# Side-chain swaps in a nanobody against a Dabb family protein

Target, a Dabb family protein: MIRNITLVRARSGHDRARMQDILAQLRAMRIRGMIGLWAGSDLGLREGNWDYGIVADLDDAEAYRRYDTDAEHNRIRGELAPLVEQIARSQIEV

Starting nanobody, numbered sequentially rather than by an antibody scheme: QVQLVESGGGLVQPGRSLRLSCAASGYAGTFNFMAWYRQAPGKQRELVASIFTDGTTNYADSVKGRFTISRDNGKNTVYLQMNSLKPEDTAVYYCNVDLGRYWGQGTQVTVSS

The predicted pose of the binder on its target:
Amino acid sequence: MIRNITLVRARSGHDRARMQDILAQLRAMRIRGMIGLWAGSDLGLREGNWDYGIVADLDDAEAYRRYDTDAEHNRIRGELAPLVEQIARSQIEV
Amino acid sequence: QVQLVESGGGLVQPGRSLRLSCAASGYAGTFNFMAWYRQAPGKQRELVASIFTDGTTNYADSVKGRFTISRDNGKNTVYLQMNSLKPEDTAVYYCNVDLGRYWGQGTQVTVSS
């Protein structure tokens, strides 16, 4: 099983309400082989944290490719892109 | 190691056209998301246009109808055709792949009489 971890650094002054709607749309996605998706705002428990986290658990590499090329996911990414300054990614086996 | 190299910037008069290119190297696959951003002096970097492998595109309102994004998936290359250039388009243009993960060094576009 693959745990796909995405950290988002948002643009200064980004529309926070729009970001929450985007995160909600991500959580609502249903893609074959995606076990679940968690997304939310950073809790600020440590200085220097990124602004948002997105975690998707996927059965295998084929499930990841379906996740990564999904049309609804791409539409949501298109809405996300104007709000993002940087993304970091790590993919681990669990 | 992924590297992004922009080209095609320059100094042009208002109403003229430029075509930007950005080639990604150091990655064997195809990037799903490719985009152009720009940053004018004293302003934050902003999205100009984006394109996915499925052909989905997005444009900033300020460039709709004047700019066209396109890509060559076989070359991991994204293009920006910029027509009817205005002084307000003056900026450093940055290539981006993977939703802000990899950035080019930027190419200067200056629109001035």

Every structure and outcome below is a computed prediction of the interface, and none is a laboratory measurement.

## 1. N32D, L99V, R101Y

In the starting binder, N32 of CDR1 hydrogen-bonds to target N74 and the backbone of target D68. In CDR3, L99 rests against target R77, A81 and I87, while R101 lies near the like-charged target R89. Together the swaps are predicted to be strongly deleterious. No reliable binding pose emerges, so the cause is unclear, although an aspartate at 32 could repel target D68.

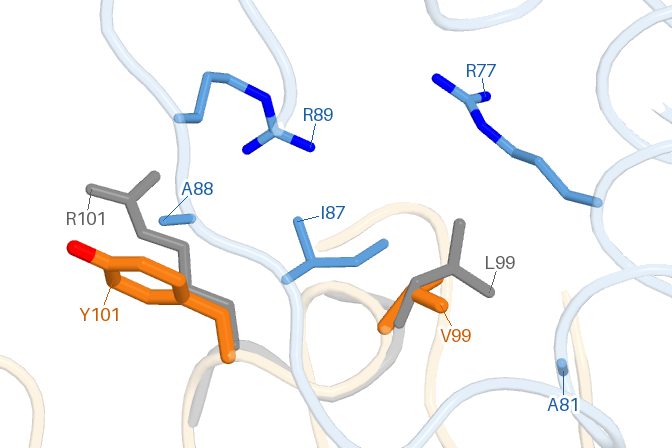
L99V and R101Y overlaid on the earlier pose near target R77, A81, I87 and R89, with old side chains gray, new ones orange and target residues blue. Dashes in these pictures mark polar contacts in a single prediction; some don't hold up in repeat predictions, and the text doesn't count them.

## 2. L99I

This variant changes only binder L99, the CDR3 leucine against target R77, A81 and I87. The modelled interaction gets stronger, and the variant becomes the running best. Isoleucine keeps R77 and A81 and trades I87 for V84. It is similarly hydrophobic but branches closer to the backbone, a shape that may fit this largely nonpolar patch better.

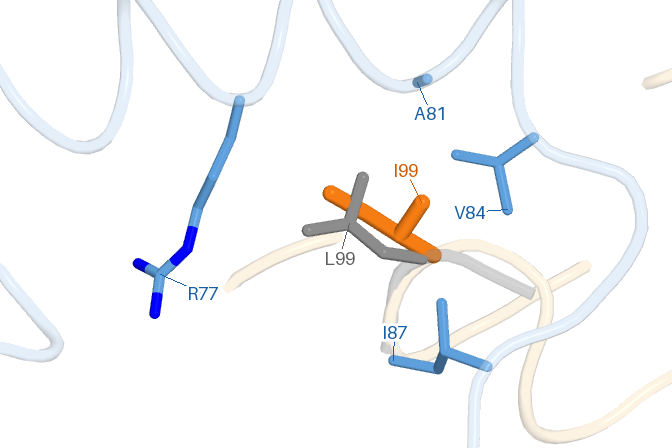
L99I beside target R77, A81, V84 and I87.

## 3. D54G

Binder D54, in CDR2, hydrogen-bonds to N74 on a target helix. Replacing it with glycine is predicted to be deleterious, and the swap is dropped. G54 makes no lasting contact, and binder Q44 moves its hydrogen bond from the backbone of target S12 to R11. Losing the polar side chain, or loosening the loop, may account for the cost.

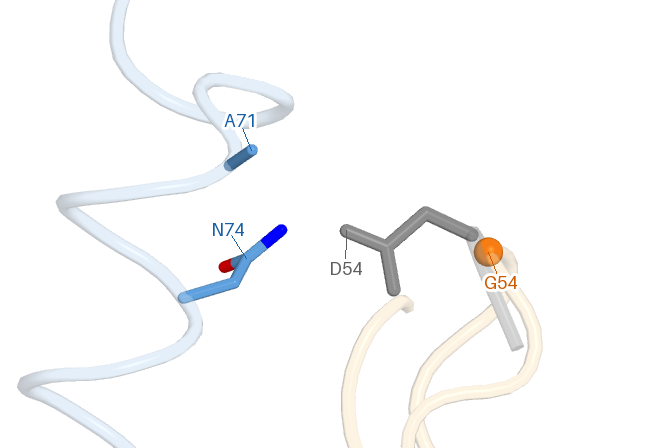
D54G with target A71 and N74.

## 4. D54N, N58L, R101Y

In the running best, D54 bonds to target N74, N58 of CDR2 lies against target G78, and R101 leans on target I87. With these swaps the modelled interaction gets much weaker, and the binder has no dependable placement. R101Y also appears in variant 1, but it is never tested alone and cannot be singled out.

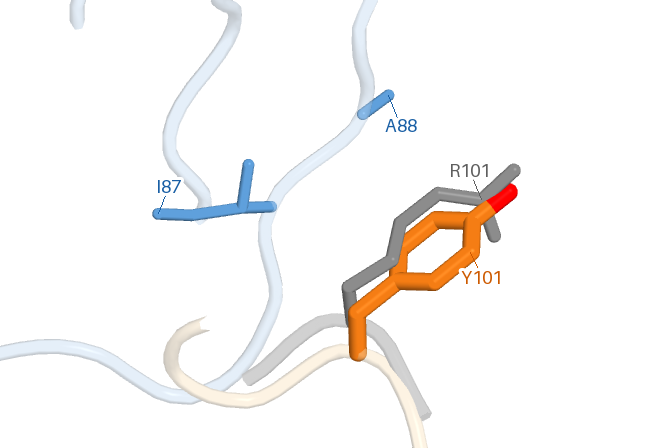
R101Y next to target I87 and A88.

## 5. N32R, F52L

Binder N32 bonds to target N74 and the D68 backbone, while the ring of binder F52, in CDR2, covers target N74, R77 and G78. The pair of swaps is predicted to be highly deleterious, leaving no trustworthy pose. Arginine may be too long for the asparagine's site, and leucine may cover less of the helix than the ring does.

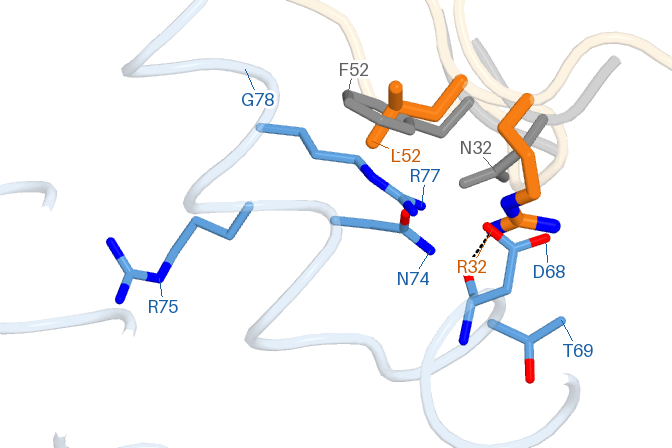
N32R and F52L among target D68, T69, N74, R77 and G78.

## 6. F52L, N58E, D98L

Binder F52 and N58 meet the target helix around G78, and D98 of CDR3 forms a salt bridge with target R89. A far weaker modelled interaction results, with the binder's position uncertain. Leucine at 98 cannot pair with a charge, which is a plausible cost, though the CDR2 swaps may contribute.

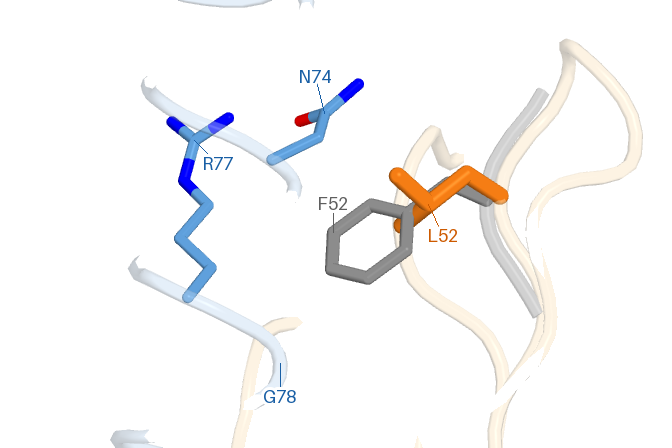
F52L superimposed on the earlier pose, with target N74, R77 and G78.

## 7. N32I, F52L, I99E

These swaps replace binder N32, bonded to target D68 and N74; F52, lying over target N74, R77 and G78; and I99, touching target R77, A81 and V84. The combination is predicted to be severely deleterious and yields no credible pose. It removes a hydrogen-bonding side chain from a polar site and puts a charge in a mostly nonpolar one, either of which could be costly.

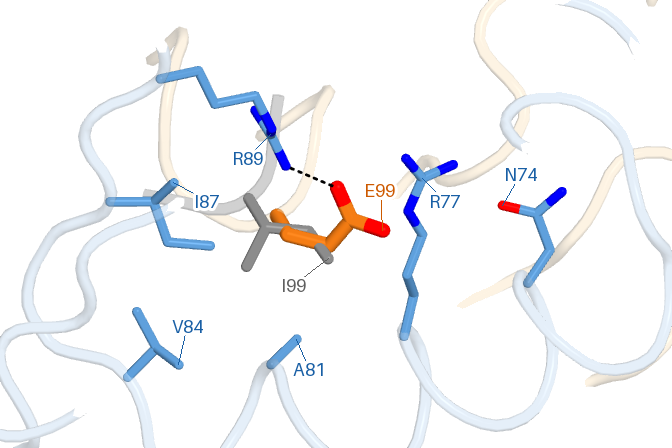
I99E with target R77, A81, V84, I87 and R89.

## 8. N32Q, R101T

Binder N32 hydrogen-bonds to target N74 and the D68 backbone, and binder R101 rests on target I87. This variant is predicted to be beneficial, and the running best now carries both swaps along with L99I.

Q32 leans on target D68 and T69 without the earlier bonds. The backbones of binder T101 and G100 and the framework residue W103 now bond to target Q86, and binder R45 bonds to the target E85 backbone. Binder D54 loses its bond to target N74, and I99 leaves target V84. A small, uncharged residue at 101 may let CDR3 settle along the target strand, but the swaps are not tested separately.

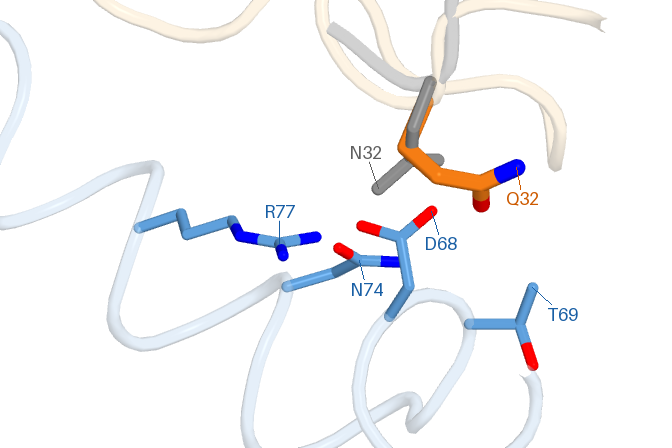
N32Q near target D68, T69, N74 and R77.

## 9. F33Y, F52L, I99P

Binder F33, in CDR1, touches target A81, and F52 covers target N74, R77 and G78. Binder I99 now sits among target R77, L80, A81 and I87. The modelled interaction weakens greatly.

The pose shifts. Y33 reaches target R77, G78 and A81, but L52 keeps only N74, and P99 only R77 and A81. Binder Q44 and R45 lose their bonds to target S12 and E85. Reduced packing at 52 and 99, or proline's constraint on the loop, may be responsible.

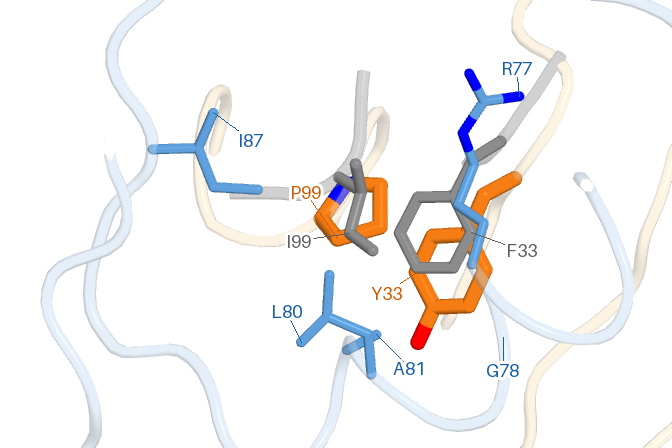
I99P and F33Y with target R77, G78, L80, A81 and I87.

## 10. F52K, I99L

Binder F52 lies on target N74, R77 and G78, and I99 on target R77, L80, A81 and I87. Swapping them is predicted to be strongly deleterious, and no convincing pose is found. Lysine would bring a positive charge close to target R77. The return to leucine may add to the loss, since isoleucine is preferred in variant 2.

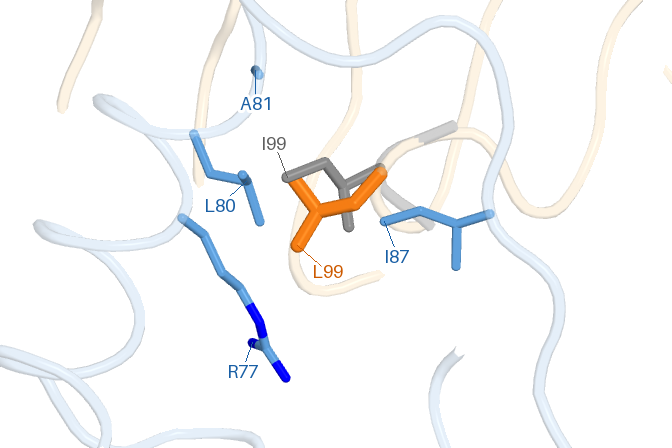
I99L placed on the earlier pose beside target R77, L80, A81 and I87.

## 11. G100A

Binder G100, in CDR3, uses its backbone to hydrogen-bond with target Q86 and the backbone of target I87. Alanine here is predicted to be about neutral, so the running best keeps glycine. A100 only grazes the target from V84 to I87. Binder Q32 loses target D68 and T69, and Y37 its bond to the target A81 backbone. Meanwhile binder D54 regains target N74 and N58 meets target G78, so gains and losses may cancel.

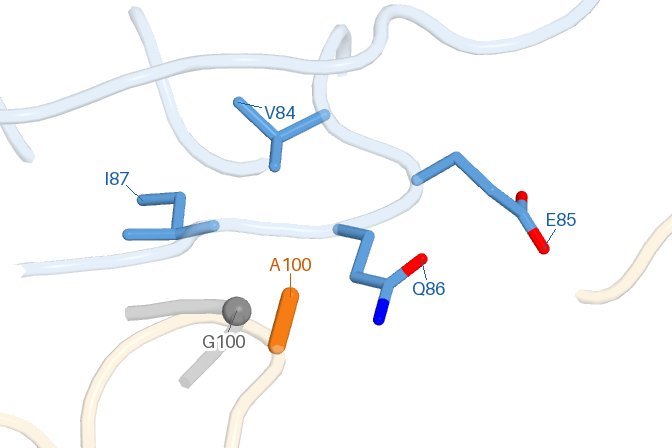
G100A along target V84, E85, Q86 and I87.

## 12. F33K, T101S

Binder F33 contacts target A81, and the backbone of binder T101 bonds to target Q86. After these swaps the modelled interaction is much weaker, with no well-defined pose. Serine could in principle keep a backbone bond, so suspicion falls more on lysine, which replaces a nonpolar ring with a positive charge near target R77.

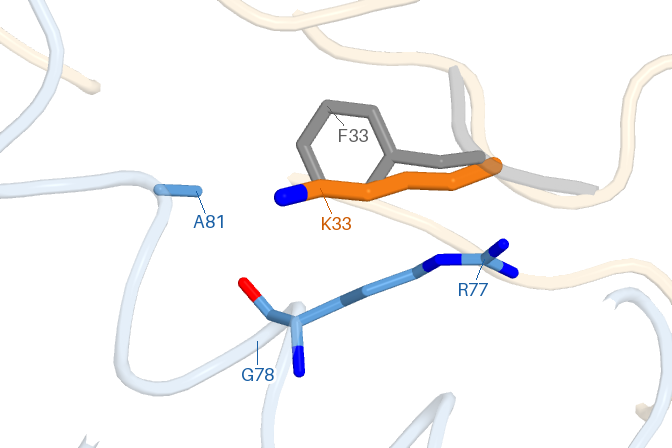
F33K laid onto the earlier pose, with target R77, G78 and A81.

## 13. Q32N, F52Q, T57I

Binder Q32 rests on target D68 and T69, F52 covers target N74, R77 and G78, and T57 of CDR2 has no persistent contact. The variant is predicted to be highly beneficial and becomes the running best.

The restored N32 again bonds to target N74 and the D68 backbone. Q52 lies against target N74 and R77, hydrogen-bonding to the backbone of the former and to the latter. Binder F33 gains target R77, and D54 bonds to and presses against target N74. An amide at 52 probably suits this polar helix face because it can both pack and bond. I57 still makes no lasting contact, and each swap's share of the gain is unresolved.

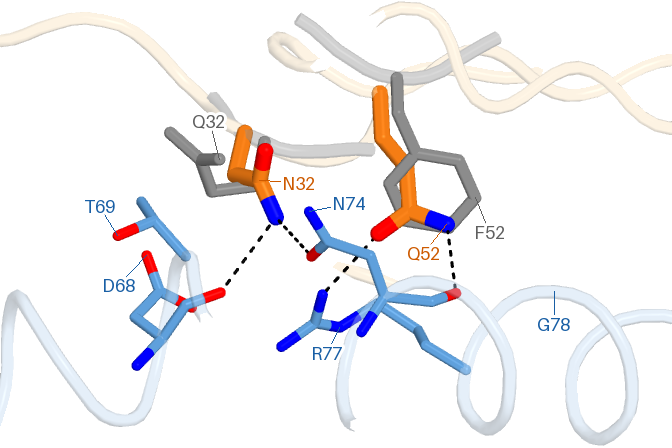
F52Q and Q32N with target D68, T69, N74, R77 and G78.

## 14. N32R, I99D

Binder N32 bonds to target D68 and N74, and I99 fills the patch formed by target R77, L80, A81 and I87. The modelled interaction becomes far weaker, and the binder cannot be placed reliably. As with glutamate in variant 7, an acid at 99 probably pays to shed its water against nonpolar residues, despite target R77 nearby. The bulk of R32 may also interfere.

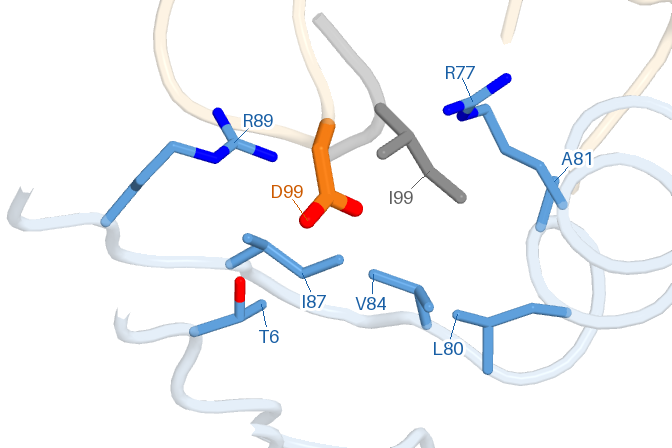
I99D overlaid on the earlier pose near target R77, L80, A81, I87 and R89.

## 15. D98E, I99L, T101K

All these swaps fall in CDR3, where D98 pairs with target R89, I99 contacts target R77, L80, A81 and I87, and the T101 backbone bonds to target Q86. They are predicted to be deleterious.

E98 trades the salt bridge for a bond from its backbone to target R89. L99 keeps target A81 and I87 and adds a backbone bond with I87, while K101 only brushes target Q86. Binder N32, Y37 and R45 lose bonds to the target backbone, suggesting that an altered CDR3 unsettles the wider interface.

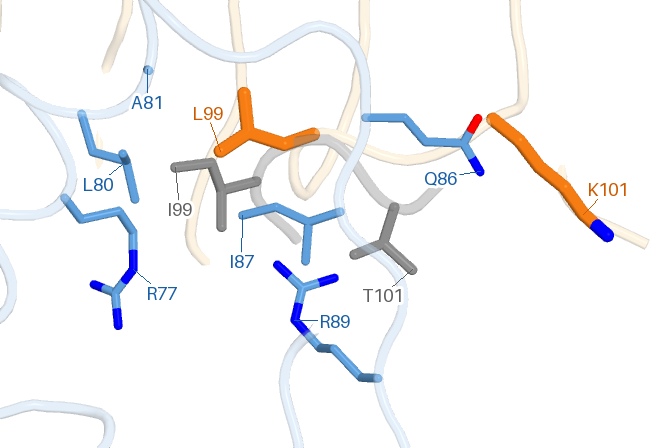
I99L and T101K with target R77, L80, A81, Q86, I87 and R89.

## 16. Q52F, I99L, T101E

Binder Q52 bonds to target N74 and R77, I99 occupies the patch around target A81, and T101 bonds to target Q86. Here the modelled interaction gets much weaker.

F52 covers target N74, R77 and G78 without hydrogen bonds, L99 retains only target A81 and I87, and E101 has no stable contact. Binder F33 also loses target R77, and Y37 and R45 lose bonds to the target backbone. The loosened hold on R77 may be part of the cause.

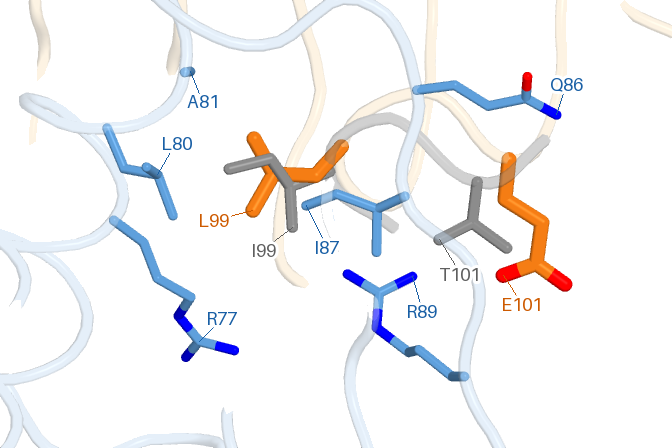
I99L and T101E among target R77, L80, A81, Q86, I87 and R89.

## 17. N32T, F33W

In CDR1, N32 bonds to target N74 and the D68 backbone, while F33 rests on target R77 and A81. These swaps are predicted to be strongly deleterious. T32 touches and bonds to D68 but misses N74. W33 keeps the same partners, yet binder L47 loses target A81 and N58 loses target G78. The larger ring may push its neighbors off the helix, though the lost N74 bond could matter too.

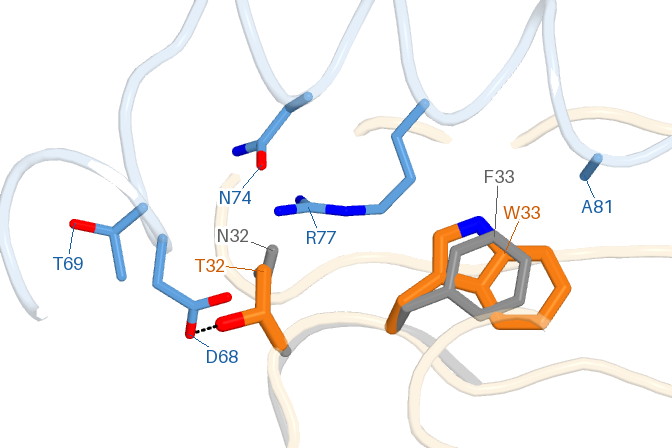
N32T and F33W beside target D68, T69, N74, R77 and A81.

## 18. T101K

The only swap is at binder T101, whose backbone bonds to target Q86. It leaves the modelled interaction far weaker. K101 loses that bond and sits near the like-charged target R89, while binder Q44, R45 and L47 lose contacts with target S12, E85 and A81, respectively. Charge repulsion is a likely factor, as it may be for the starting arginine. The milder loss in variant 15, where lysine is not seen near R89, fits this reading.

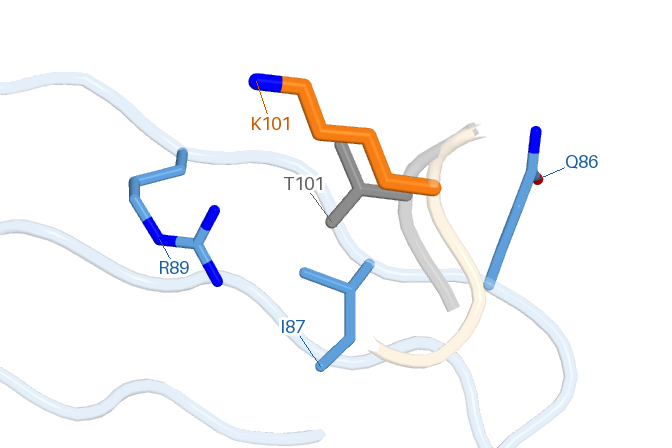
T101K with target Q86, I87 and R89.

## What the predictions favor

The best design overall is variant 13, which carries F52Q, T57I, L99I and R101T and has a much stronger modelled interaction than the start.

Final sequence: QVQLVESGGGLVQPGRSLRLSCAASGYAGTFNFMAWYRQAPGKQRELVASIQTDGTINYADSVKGRFTISRDNGKNTVYLQMNSLKPEDTAVYYCNVDIGTYWGQGTQVTVSS

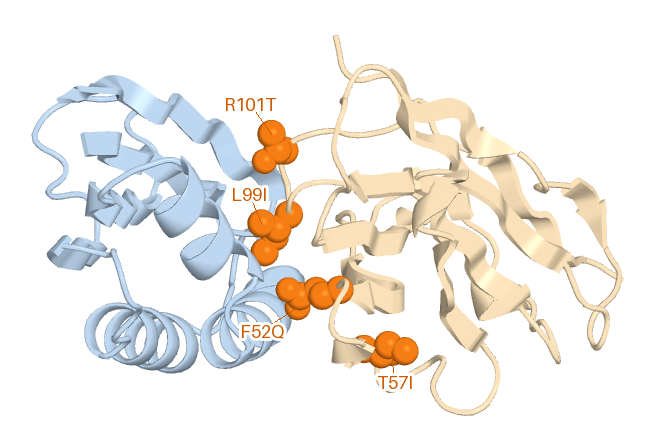
The final complex, with the target pale blue, the binder pale orange and side chains that differ from the start as orange spheres.

Around target D68, N74 and R77, the predictions favor hydrogen-bonding side chains: binder N32, Q52 and D54. The patch at target L80, A81 and I87 suits nonpolar packing, with isoleucine preferred over leucine at 99 and phenylalanine at 33 against target A81 and R77.

Along the target strand, they favor a compact CDR3, with G100 and T101 bonding through their backbones and D98 pairing with target R89, although alanine is tolerated at 100. Binder framework residues Y37, Q44, R45, L47 and W103 extend the interface but are never varied, and any role for I57 is unexplained.

The clearest swaps to avoid, each predicted to be deleterious alone, are lysine at 101 and glycine at 54. Evidence from combined swaps also argues, less firmly, against acids or proline at 99, leucine or lysine at 52, charged or nonpolar residues at 32, and lysine or bulkier rings at 33.